# Fitting a nanobody to a Vibrionales phosphatase

The starting design is a 118-residue nanobody (VHH) that rests all three of its binding loops, the CDRs, against a protein-tyrosine-phosphatase from Vibrionales.

Target sequence: MDNKRRSILIVCMGNICRSPLAEAVLRQKAQQCGIDLTVESAGTVNFQVGKAPDPKAVFVANQRGLVMSGMRARQICVEDFEKFDFIFASDKANLADLVDICPAEYRYKLSLFLAHSHIGVTEIPDPYQGNVRKFEQVLELIDSGAQDIIEYISKYDQFKESEMRLCVTT

Starting binder: EVQLVESGGGLVQPGGSLTLSCAASGSIYGINVMAWYRQAPGKKRELVAGIRNGRITKYMDSVKGRFTISRDNAKNSVYLQMNSLRAEDTAVYYCAAKQGLSWDKTYWGQGTLVTVSS

Co-folded model of the target and the binder:
């Protein structure tokens, strides 16, 4: 029973810019790597519920062959915290909002999308009302973070039998 | 930064039982994996038991049926119930945790000594 399909929820404020892009990137990378992964996105607010992703997000995604058709904004609900294995916030404000509503037993699932990423940047800037160049910069950060996530998921079940040369003593 | 504090080690006779505890504190979000390792003198540190997604367990073969790992997800605490202890279980036991997305980085406790001896 250890081959359970993994599930990821990416969260930003409105679910029209950052989190739909992250969903599309993760879905594509998982497909390319042959990883069985469920990916969804949601927002912390309801202002955008039912709307398609921001046109500039769609534009930059199309330039990279990413599929965003059919995506619609939704607000995160309490059931999502049980349903998903990993819940990634786009920035620290989003994370704080999630902590406020997340039952204590599921808080271990929460982290920043870019937390512990090799690029040293831990928050995805909000590109809302910015130009196409801003959306391109955001997509590059998302692509790098998604790569780190895919690598982690690929090795998720592996508890190393012997940790690190640093732990060896005479 | 995550701090891990172990407790519950001690001296016990063969066939006896001990419960080890480990509490995580600090920046505790995203701790998806917690585990117990042990290191006997002159040997490499080895995985004893692990728990992921708060519920999915793995054990080394020699402890299956004798040891039980469990986790209190709300407290970010992990426990190792050790029954039917043998001399070969004598070691320093270390709590370990992995946080977030970095599979290469493991946080370690300071260790707690378990001695199984007549």
């Amino acid at each position: 029973m250890d081959n359970k399909r993994r599930s990821i929820l990416i969260v930003c404020m409105g679910n029209i810019c950052r989190s739909p892009l992250a969903e599309a990137v993760l879905r594509q990378k998982a497909q390319q790597c042959g990883i069985d992964l469920t990916v969804e996105s949601a927002g912390t607010v309801n202002f955008q519920v039912g709307k398609a992703p921001d046109p500039k997000a769609v534009f930059v995604a199309n330039q990279r062959g990413l599929v965003m058709s059919g995506m619609r904004a939704r607000q995160i609900c309490v059931e999502d915290f049980e349903k998903f294995d990993f819940i990634f916030a786009s920035d620290k404000a989003n994370l704080a909002d999630l902590v406020d509503i997340c039952p204590a037993e599921y808080r271990y699932k929460l982290s920043l999308f870019l937390a512990h990423s090799h690029i040293g940047v831990t928050e995805i800037p909000d590109p809302y009302q910015g130009n196409v160049r801003k959306f391109e910069q955001v997509l590059e950060l998302i692509d790098s973070g998604a790569q780190d996530i895919i690598e982690y998921i690929s090795k998720y079940d592996q508890f190393k039998e012997s940790e690190m040369r640093l732990c060896v003593t005479t | 930064e995550v701090q891990l504090v172990e407790s519950g080690g001690g001296l016990v006779q063969p066939g006896g039982s001990l419960t080890l505890s480990c509490a995580a504190s600090g920046s505790i979000y995203g701790i998806n994996v917690m585990a117990w390792y042990r290191q006997a003198p002159g040997k490499k540190r080895e995985l004893v038991a692990g728990i992921r997604n708060g519920r999915i367990t793995k054990y080394m073969d020699s402890v299956k049926g004798r040891f039980t790992i469990s986790r209190d997800n709300a407290k970010n605490s992990v426990y190792l119930q050790m029954n039917s202890l043998r001399a070969e279980d004598t070691a320093v036991y270390y709590c370990a945790a992995k946080q977030g997305l970095s599979w290469d980085k493991t946080y370690w406790g300071q260790g707690t000594l378990v001695t199984v001896s007549s």

Residues are numbered sequentially along each chain, without an antibody scheme. In CDR1, Gly30 forms backbone hydrogen bonds with target Tyr108 and Leu110. CDR2 lies against target Tyr156 and Phe159, while CDR3 sets Leu101 among target Phe88, Ile149 and Tyr152. Framework residues Asn73 and Ala74 lean on the target helix carrying Glu105. All structures and binding outcomes here are predictions, with no experiment behind them.

Each mutant is made from, and compared with, the best design so far, called the current lead.

## In and around CDR1

Binder Met34 has no steady contact with the target. Is the M34Y mutant predicted to bind worse than the starting design? Yes, far worse, and it cannot be placed on the target with confidence. This position usually points into a nanobody's core, so a bulky tyrosine may disturb the support beneath CDR1.

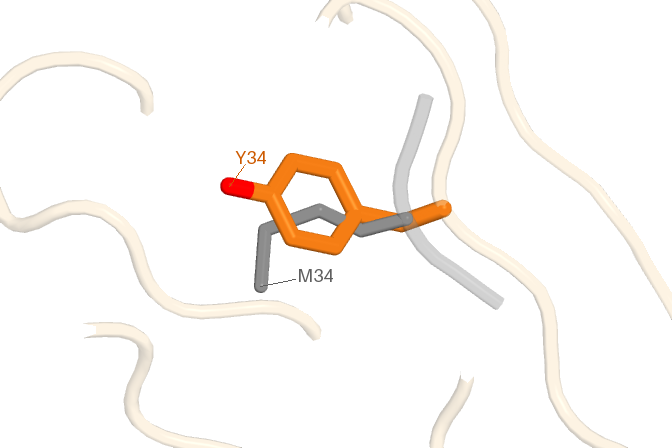
M34Y, with the old side chain gray and the new one orange; target residues, blue in these close-ups, are too distant to appear. Throughout, dashed lines are the polar contacts of just the one model drawn; the text follows the consensus of the predictions, so the two can differ.

Binder Tyr29 rests against target Val99. Is the nanobody a worse binder after Y29T? No, it is predicted to bind better, and it becomes the current lead. Thr29 only grazes target Val99, Arg107 and Leu110, while binder Tyr37 and Lys98 gain hydrogen bonds to the target backbone at Phe159 and Gln158, respectively. The smaller side chain may let the binder settle more comfortably.

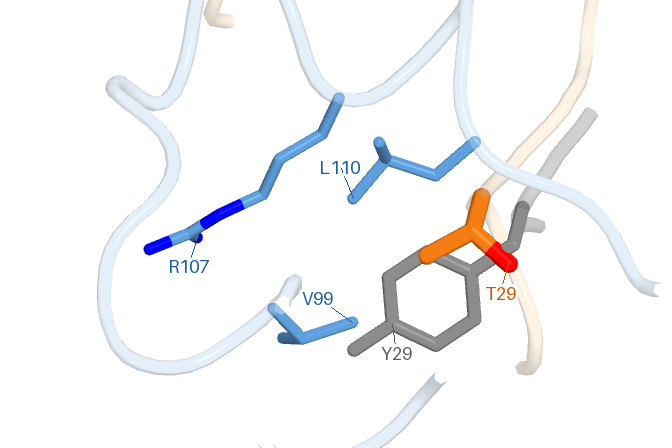
Y29T beside target Val99, Arg107 and Leu110.

## CDR2, CDR3 and the target's aromatic surface

Binder Arg52 lies against target Tyr156 and Phe159, near the like charge of Arg6, and binder Lys98 bonds to the backbone of target Gln158. Does R52I + K98S hold the target more tightly? Seemingly not; its modelled grip loosens. Ile52 keeps Tyr156, Ser98 has no steady partner, and the pose shifts, shedding several contacts with Phe159. That loss may outweigh any relief of charge repulsion, though neither change can be blamed alone.

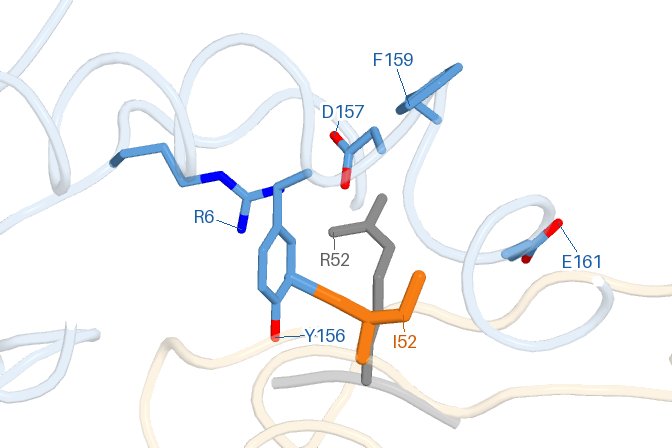
R52I with target Arg6, Tyr156, Asp157 and Phe159.

Binder Leu101 sits among target Phe88, His116, Ile149 and Tyr152. L101W: keep or toss? Either, since predicted binding is about the same, and the current lead keeps its leucine. The larger ring reaches target Phe113, Leu114, Ser117 and Asp148 too, and hydrogen bonds to the backbone of Leu112. However, the pose shifts and the bonds from binder Tyr37 and Lys98 disappear, perhaps cancelling the gain.

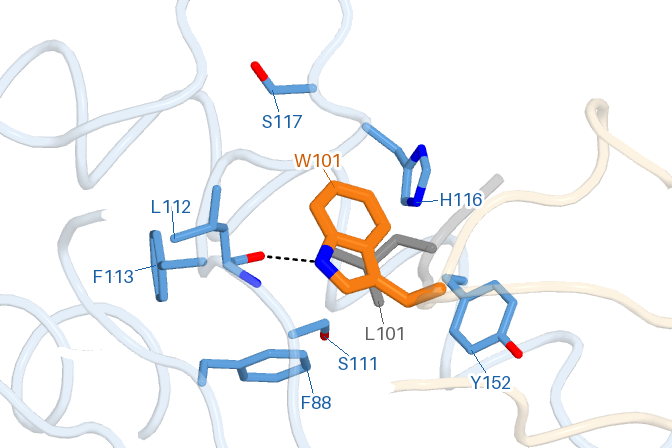
L101W among target residues including Phe88, Leu112, His116 and Tyr152.

Binder Asn53 makes a backbone hydrogen bond to target Tyr108, and binder Trp103 presses on target Tyr152 and Arg165. What is the verdict on N53G + W103G: tighter, looser or the same? Looser, by prediction. In a shifted pose, Gly53 merely brushes target Tyr108 and Tyr156, and Gly103 has no lasting contact. Two glycines probably cost packing and make the loops floppier, but this mutant cannot separate their effects.

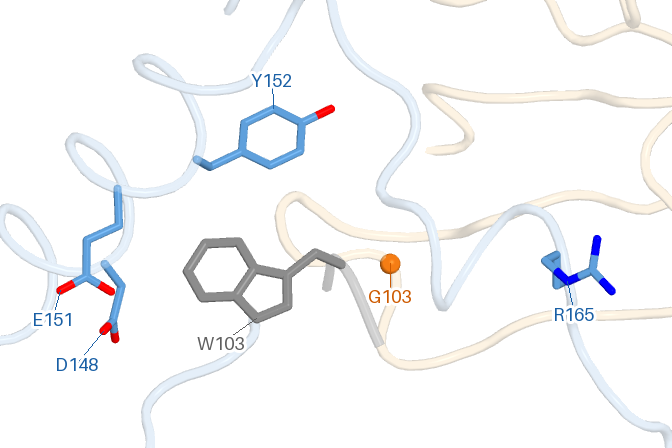
W103G with target Asp148, Glu151, Tyr152 and Arg165.

Binder Lys105, in CDR3, has no steady partner on the target. Is the K105F mutant worse at binding than the current lead? Yes, it is predicted to be far worse, so the lysine stays. No reliable pose emerges, leaving no contacts to explain the drop.

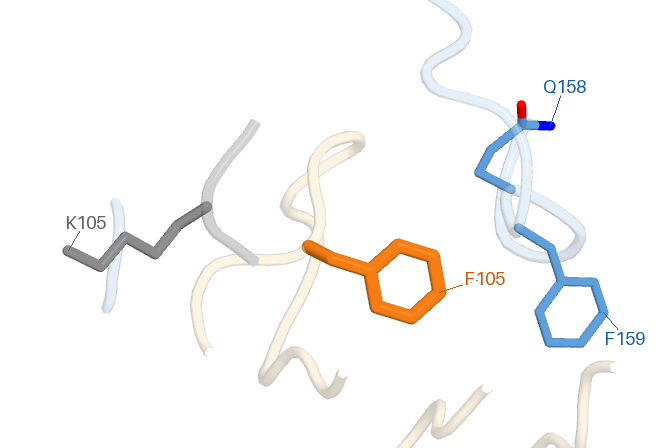
K105F overlaid on the earlier design's pose, near target Gln158 and Phe159.

Binder Asn53 bonds through its backbone to target Tyr108, and Leu101 occupies the target patch around Phe88 and Tyr152. Is the nanobody a worse binder after N53L + L101W? No, it is computed to bind better, and both changes join Y29T in the current lead.

The pose shifts. Leu53 keeps the backbone bond and adds packing against target Arg6, Phe86 and Tyr156, while Trp101 spreads across its patch and bonds to the backbone of target Leu112 and Phe113. Since L101W alone makes little difference, the gain likely depends on placing leucine against those aromatic rings, by itself or in cooperation with the tryptophan.

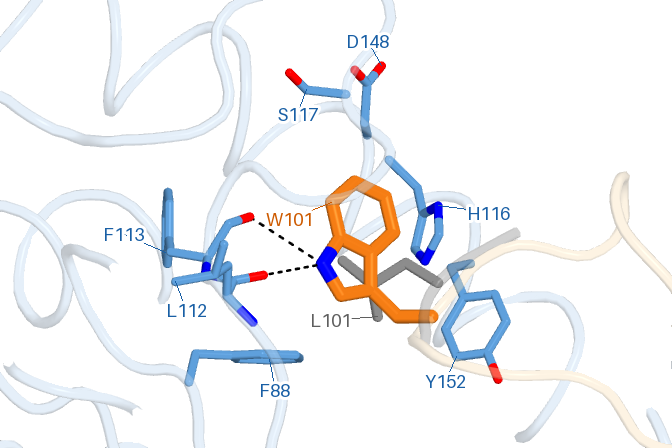
L101W with target residues including Phe88, Leu112, Phe113 and Tyr152.

In this new setting, binder Lys105 still makes no steady target contact. Does the K105F mutant hold on more tightly here? Seemingly yes, by a large predicted margin, and it becomes the current lead. Phe105 has no steady contact either, but elsewhere binder Thr29 settles on target Leu110, binder Asn32 bonds to target Tyr156, and binder Trp103 meets target Glu151. The effect looks indirect, possibly acting through the shape of CDR3. The same change can thus have opposite outcomes in designs just two residues apart.

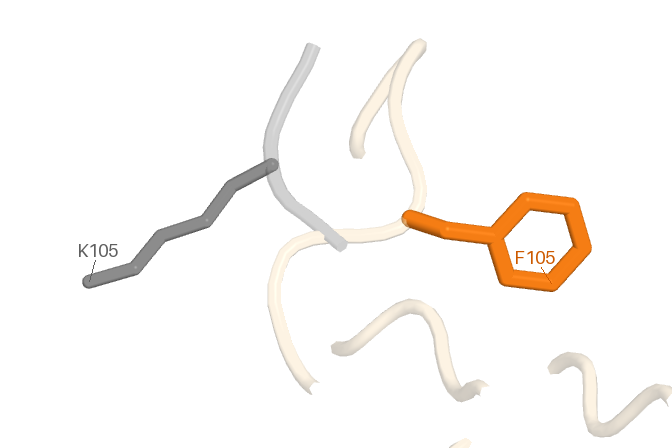
K105F with the old binder overlaid on the new pose and no target residue close enough to draw.

## The loops around target Tyr108, Tyr152 and Tyr156

Binder Asn32 now hydrogen bonds to target Tyr156. N32D: keep or toss? Toss; predicted binding worsens sharply. Asp32 retains the bond, although binder Val33 slips off Tyr156 and binder Trp101 loses its backbone bond to target His116. Aspartate is nearly the same shape as asparagine, so the likely problem is its charge, which is costly to shield from water among aromatic rings.

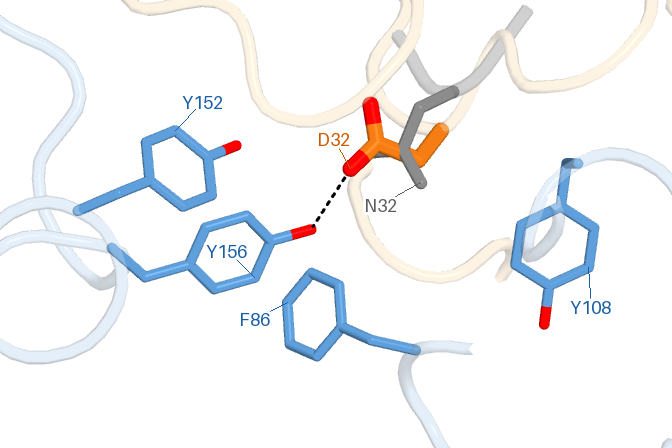
N32D among target Phe86, Tyr108, Tyr152 and Tyr156.

Alongside Asn32's bond to target Tyr156, binder Ser102 leans on target His116. Is binding tighter, looser or the same with N32F + S102G? Much looser, in the prediction. Phe32 meets target Phe86, Tyr108 and Lys109, Gly102 loses hold of His116, and the pose shifts. A rigid ring may crowd CDR1, or the glycine may slacken CDR3; the pair leaves both possibilities open.

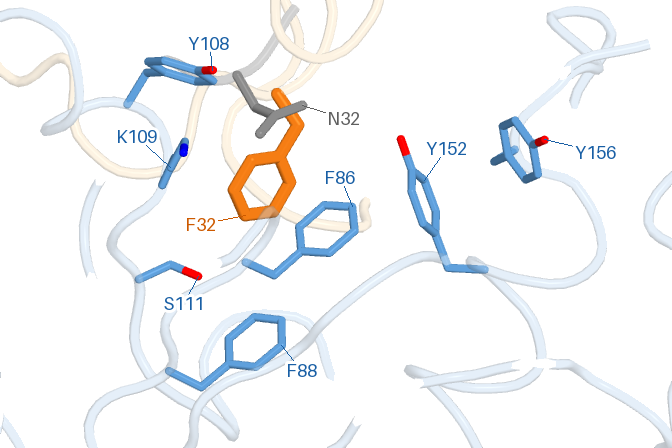
N32F with target residues including Phe86, Tyr108, Lys109 and Tyr156.

Binder Gly54, in CDR2, only skims target Tyr108. Is the G54Q mutant a stronger binder? No, it is predicted to be far weaker. Gln54 finds no steady partner, binder Asn32 and Val33 lose their contacts with target Tyr156, and binder Leu53 leaves target Arg6. Glycine can adopt backbone angles that other residues resist, and this turn may need them.

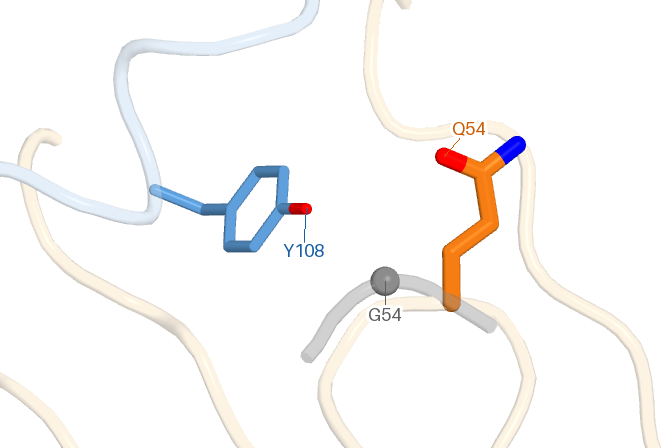
G54Q beside target Tyr108.

Binder Trp103 covers Glu151, Tyr152 and Lys155 on a target helix. Is the W103G mutant worse at binding than the current lead? Yes, its computed binding is worse. Gly103 scarcely reaches Tyr152, and new contacts elsewhere, including a salt bridge from binder Arg55 to target Asp2, do not compensate. With this change now isolated, the broad indole ring appears to supply useful packing along the helix.

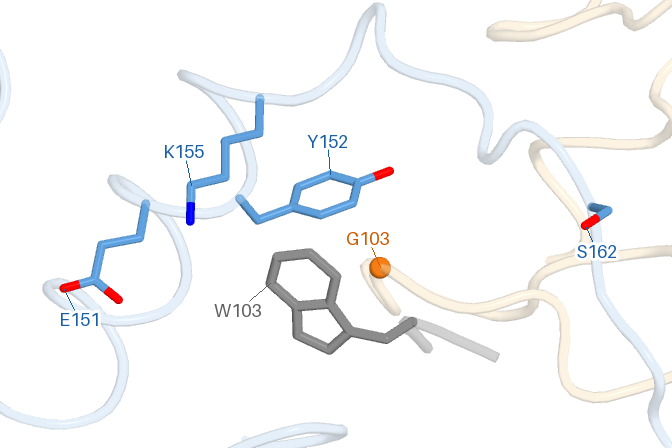
W103G with target Glu151, Tyr152, Lys155 and Ser162.

Binder Leu53 nestles against target Arg6, Asp85, Phe86 and Tyr156, with backbone bonds to Tyr108 and Tyr156. Binder Gly100 lightly contacts target Ser111, His116 and Tyr152. Is the nanobody a worse binder after L53I + G100S? Yes, it is expected to bind far worse, and no dependable pose is found. Isoleucine branches closer to the backbone than leucine, and serine adds a side chain where there was none. Either might strain a close fit.

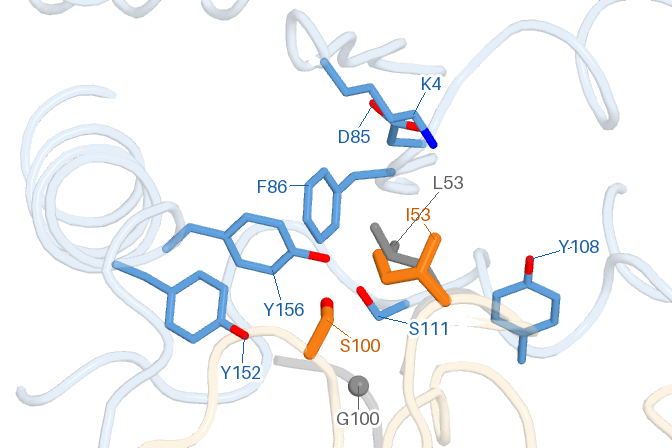
L53I + G100S with target residues including Asp85, Phe86, Ser111, Tyr152 and Tyr156.

Binder Gly30 makes a backbone-to-backbone hydrogen bond with target Arg107. Does the G30V mutant hold the target more tightly? Seemingly not; its predicted grip loosens greatly, and its placement becomes uncertain. Two backbones must come close to bond this way, and a branched valine plausibly blocks the approach or bends the loop.

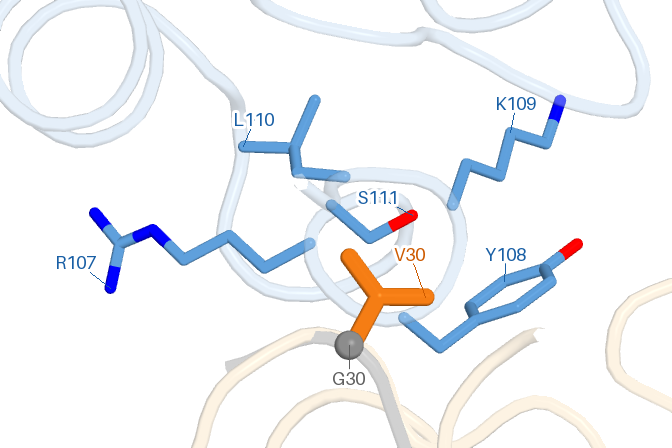
G30V overlaid on the earlier design's pose, beside target Arg107 through Ser111.

Binder Asn32 has its hydrogen bond to target Tyr156. N32M: keep or toss? Either; predicted binding is essentially unaffected, and the current lead retains asparagine. Met32 trades the bond for packing on target Phe86, Tyr108 and Lys109. Since aspartate keeps that bond and fares badly, being uncharged may matter more here than bonding. Phe32 touches the same three residues as Met32, so the loss with N32F + S102G could reflect either ring stiffness or the accompanying glycine.

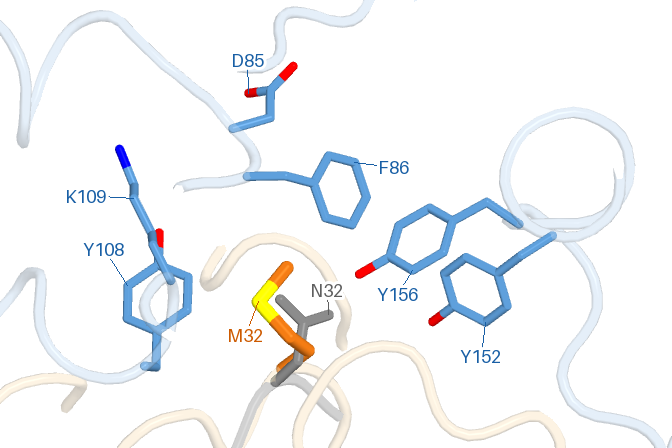
N32M with target residues including Phe86, Tyr108, Lys109 and Tyr156.

Binder Ile31 makes only glancing contact with target Tyr108. Is the I31W mutant a stronger binder? No, it is modelled as much weaker. Trp31 gains a backbone bond with Tyr108, and binder Gly30 gains bonds with target Tyr108 and Leu110, while binder Trp101 loses its bond to target His116. These contacts do not readily explain so large a drop, though the bulky ring may distort CDR1.

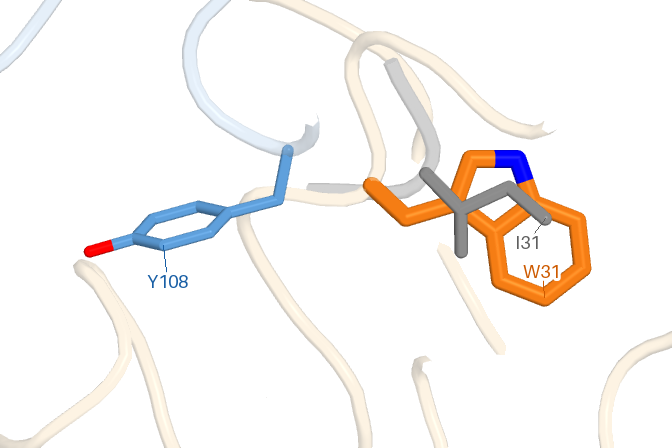
I31W beside target Tyr108.

Back in CDR2, binder Gly54 sits at the edge of target Tyr108. Is binding tighter, looser or the same with G54N? Far looser, as computed. Asn54 still hardly meets Tyr108, while binder Asn32 loses its bond to target Tyr156 and binder Trp101 stops packing against target Phe113. Asparagine can often replace glycine in turns, so this result suggests an especially strict demand on shape or space.

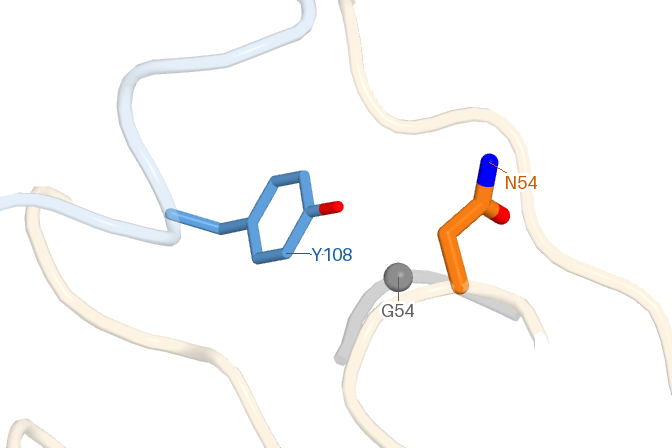
G54N beside target Tyr108.

G54V puts a hydrophobic side chain at that same light contact between binder Gly54 and target Tyr108. Is this mutant a stronger binder? No, its predicted binding is far weaker. Val54 does pack against the tyrosine, but binder Leu53 loses its backbone bond to it, and binder Asn32 and Val33 let go of target Tyr156. Glutamine, asparagine and valine all fare badly here, which points to a loop geometry that depends on glycine.

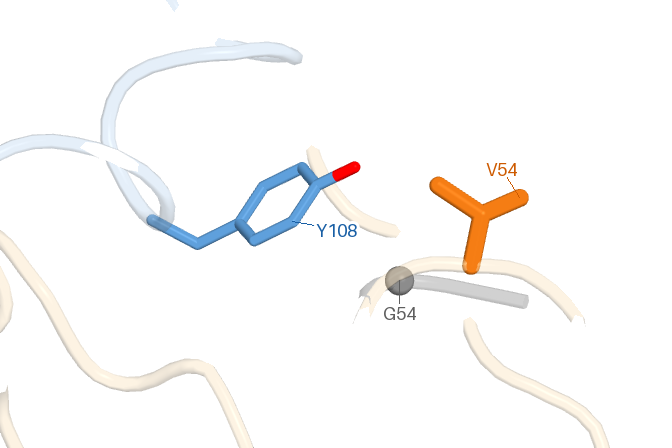
G54V beside target Tyr108.

## The whole interface

The best design overall carries Y29T + N53L + L101W + K105F. It has a confidently modelled interface and is predicted to bind far better than the starting design.

Its sequence: EVQLVESGGGLVQPGGSLTLSCAASGSITGINVMAWYRQAPGKKRELVAGIRLGRITKYMDSVKGRFTISRDNAKNSVYLQMNSLRAEDTAVYYCAAKQGWSWDFTYWGQGTLVTVSS

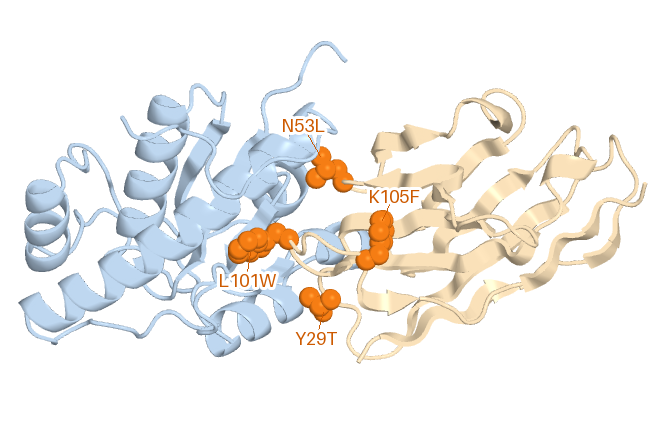
The final complex, with the target pale blue, the binder pale orange and the side chains that differ from the start as orange spheres.

The predictions favor a binder that covers this target's aromatic surface with well-fitted hydrophobic side chains. Leucine at binder position 53 lies against target Phe86 and Tyr156, and tryptophan at 101 fills the target patch around Phe88, Ile149 and Tyr152 while bonding to nearby backbone. Their benefit appears as a pair, since Trp101 alone is neutral. A second tryptophan at 103 covers the target helix, and phenylalanine at 105 helps, apparently indirectly, only in the design that already has Leu53 and Trp101.

Around target Arg107, Tyr108 and Leu110, the predictions favor small binder residues: threonine over tyrosine at 29, and glycine at 30 and 54. Binder position 32 accepts uncharged asparagine or methionine. The changes to avoid are aspartate at 32, large aromatics at 31 and 34, side chains at 30 and 54, and removal of the ring at 103. Arg52, Lys98, Gly100 and Ser102 in the binder are also safer left alone, though the evidence for them comes only from paired changes.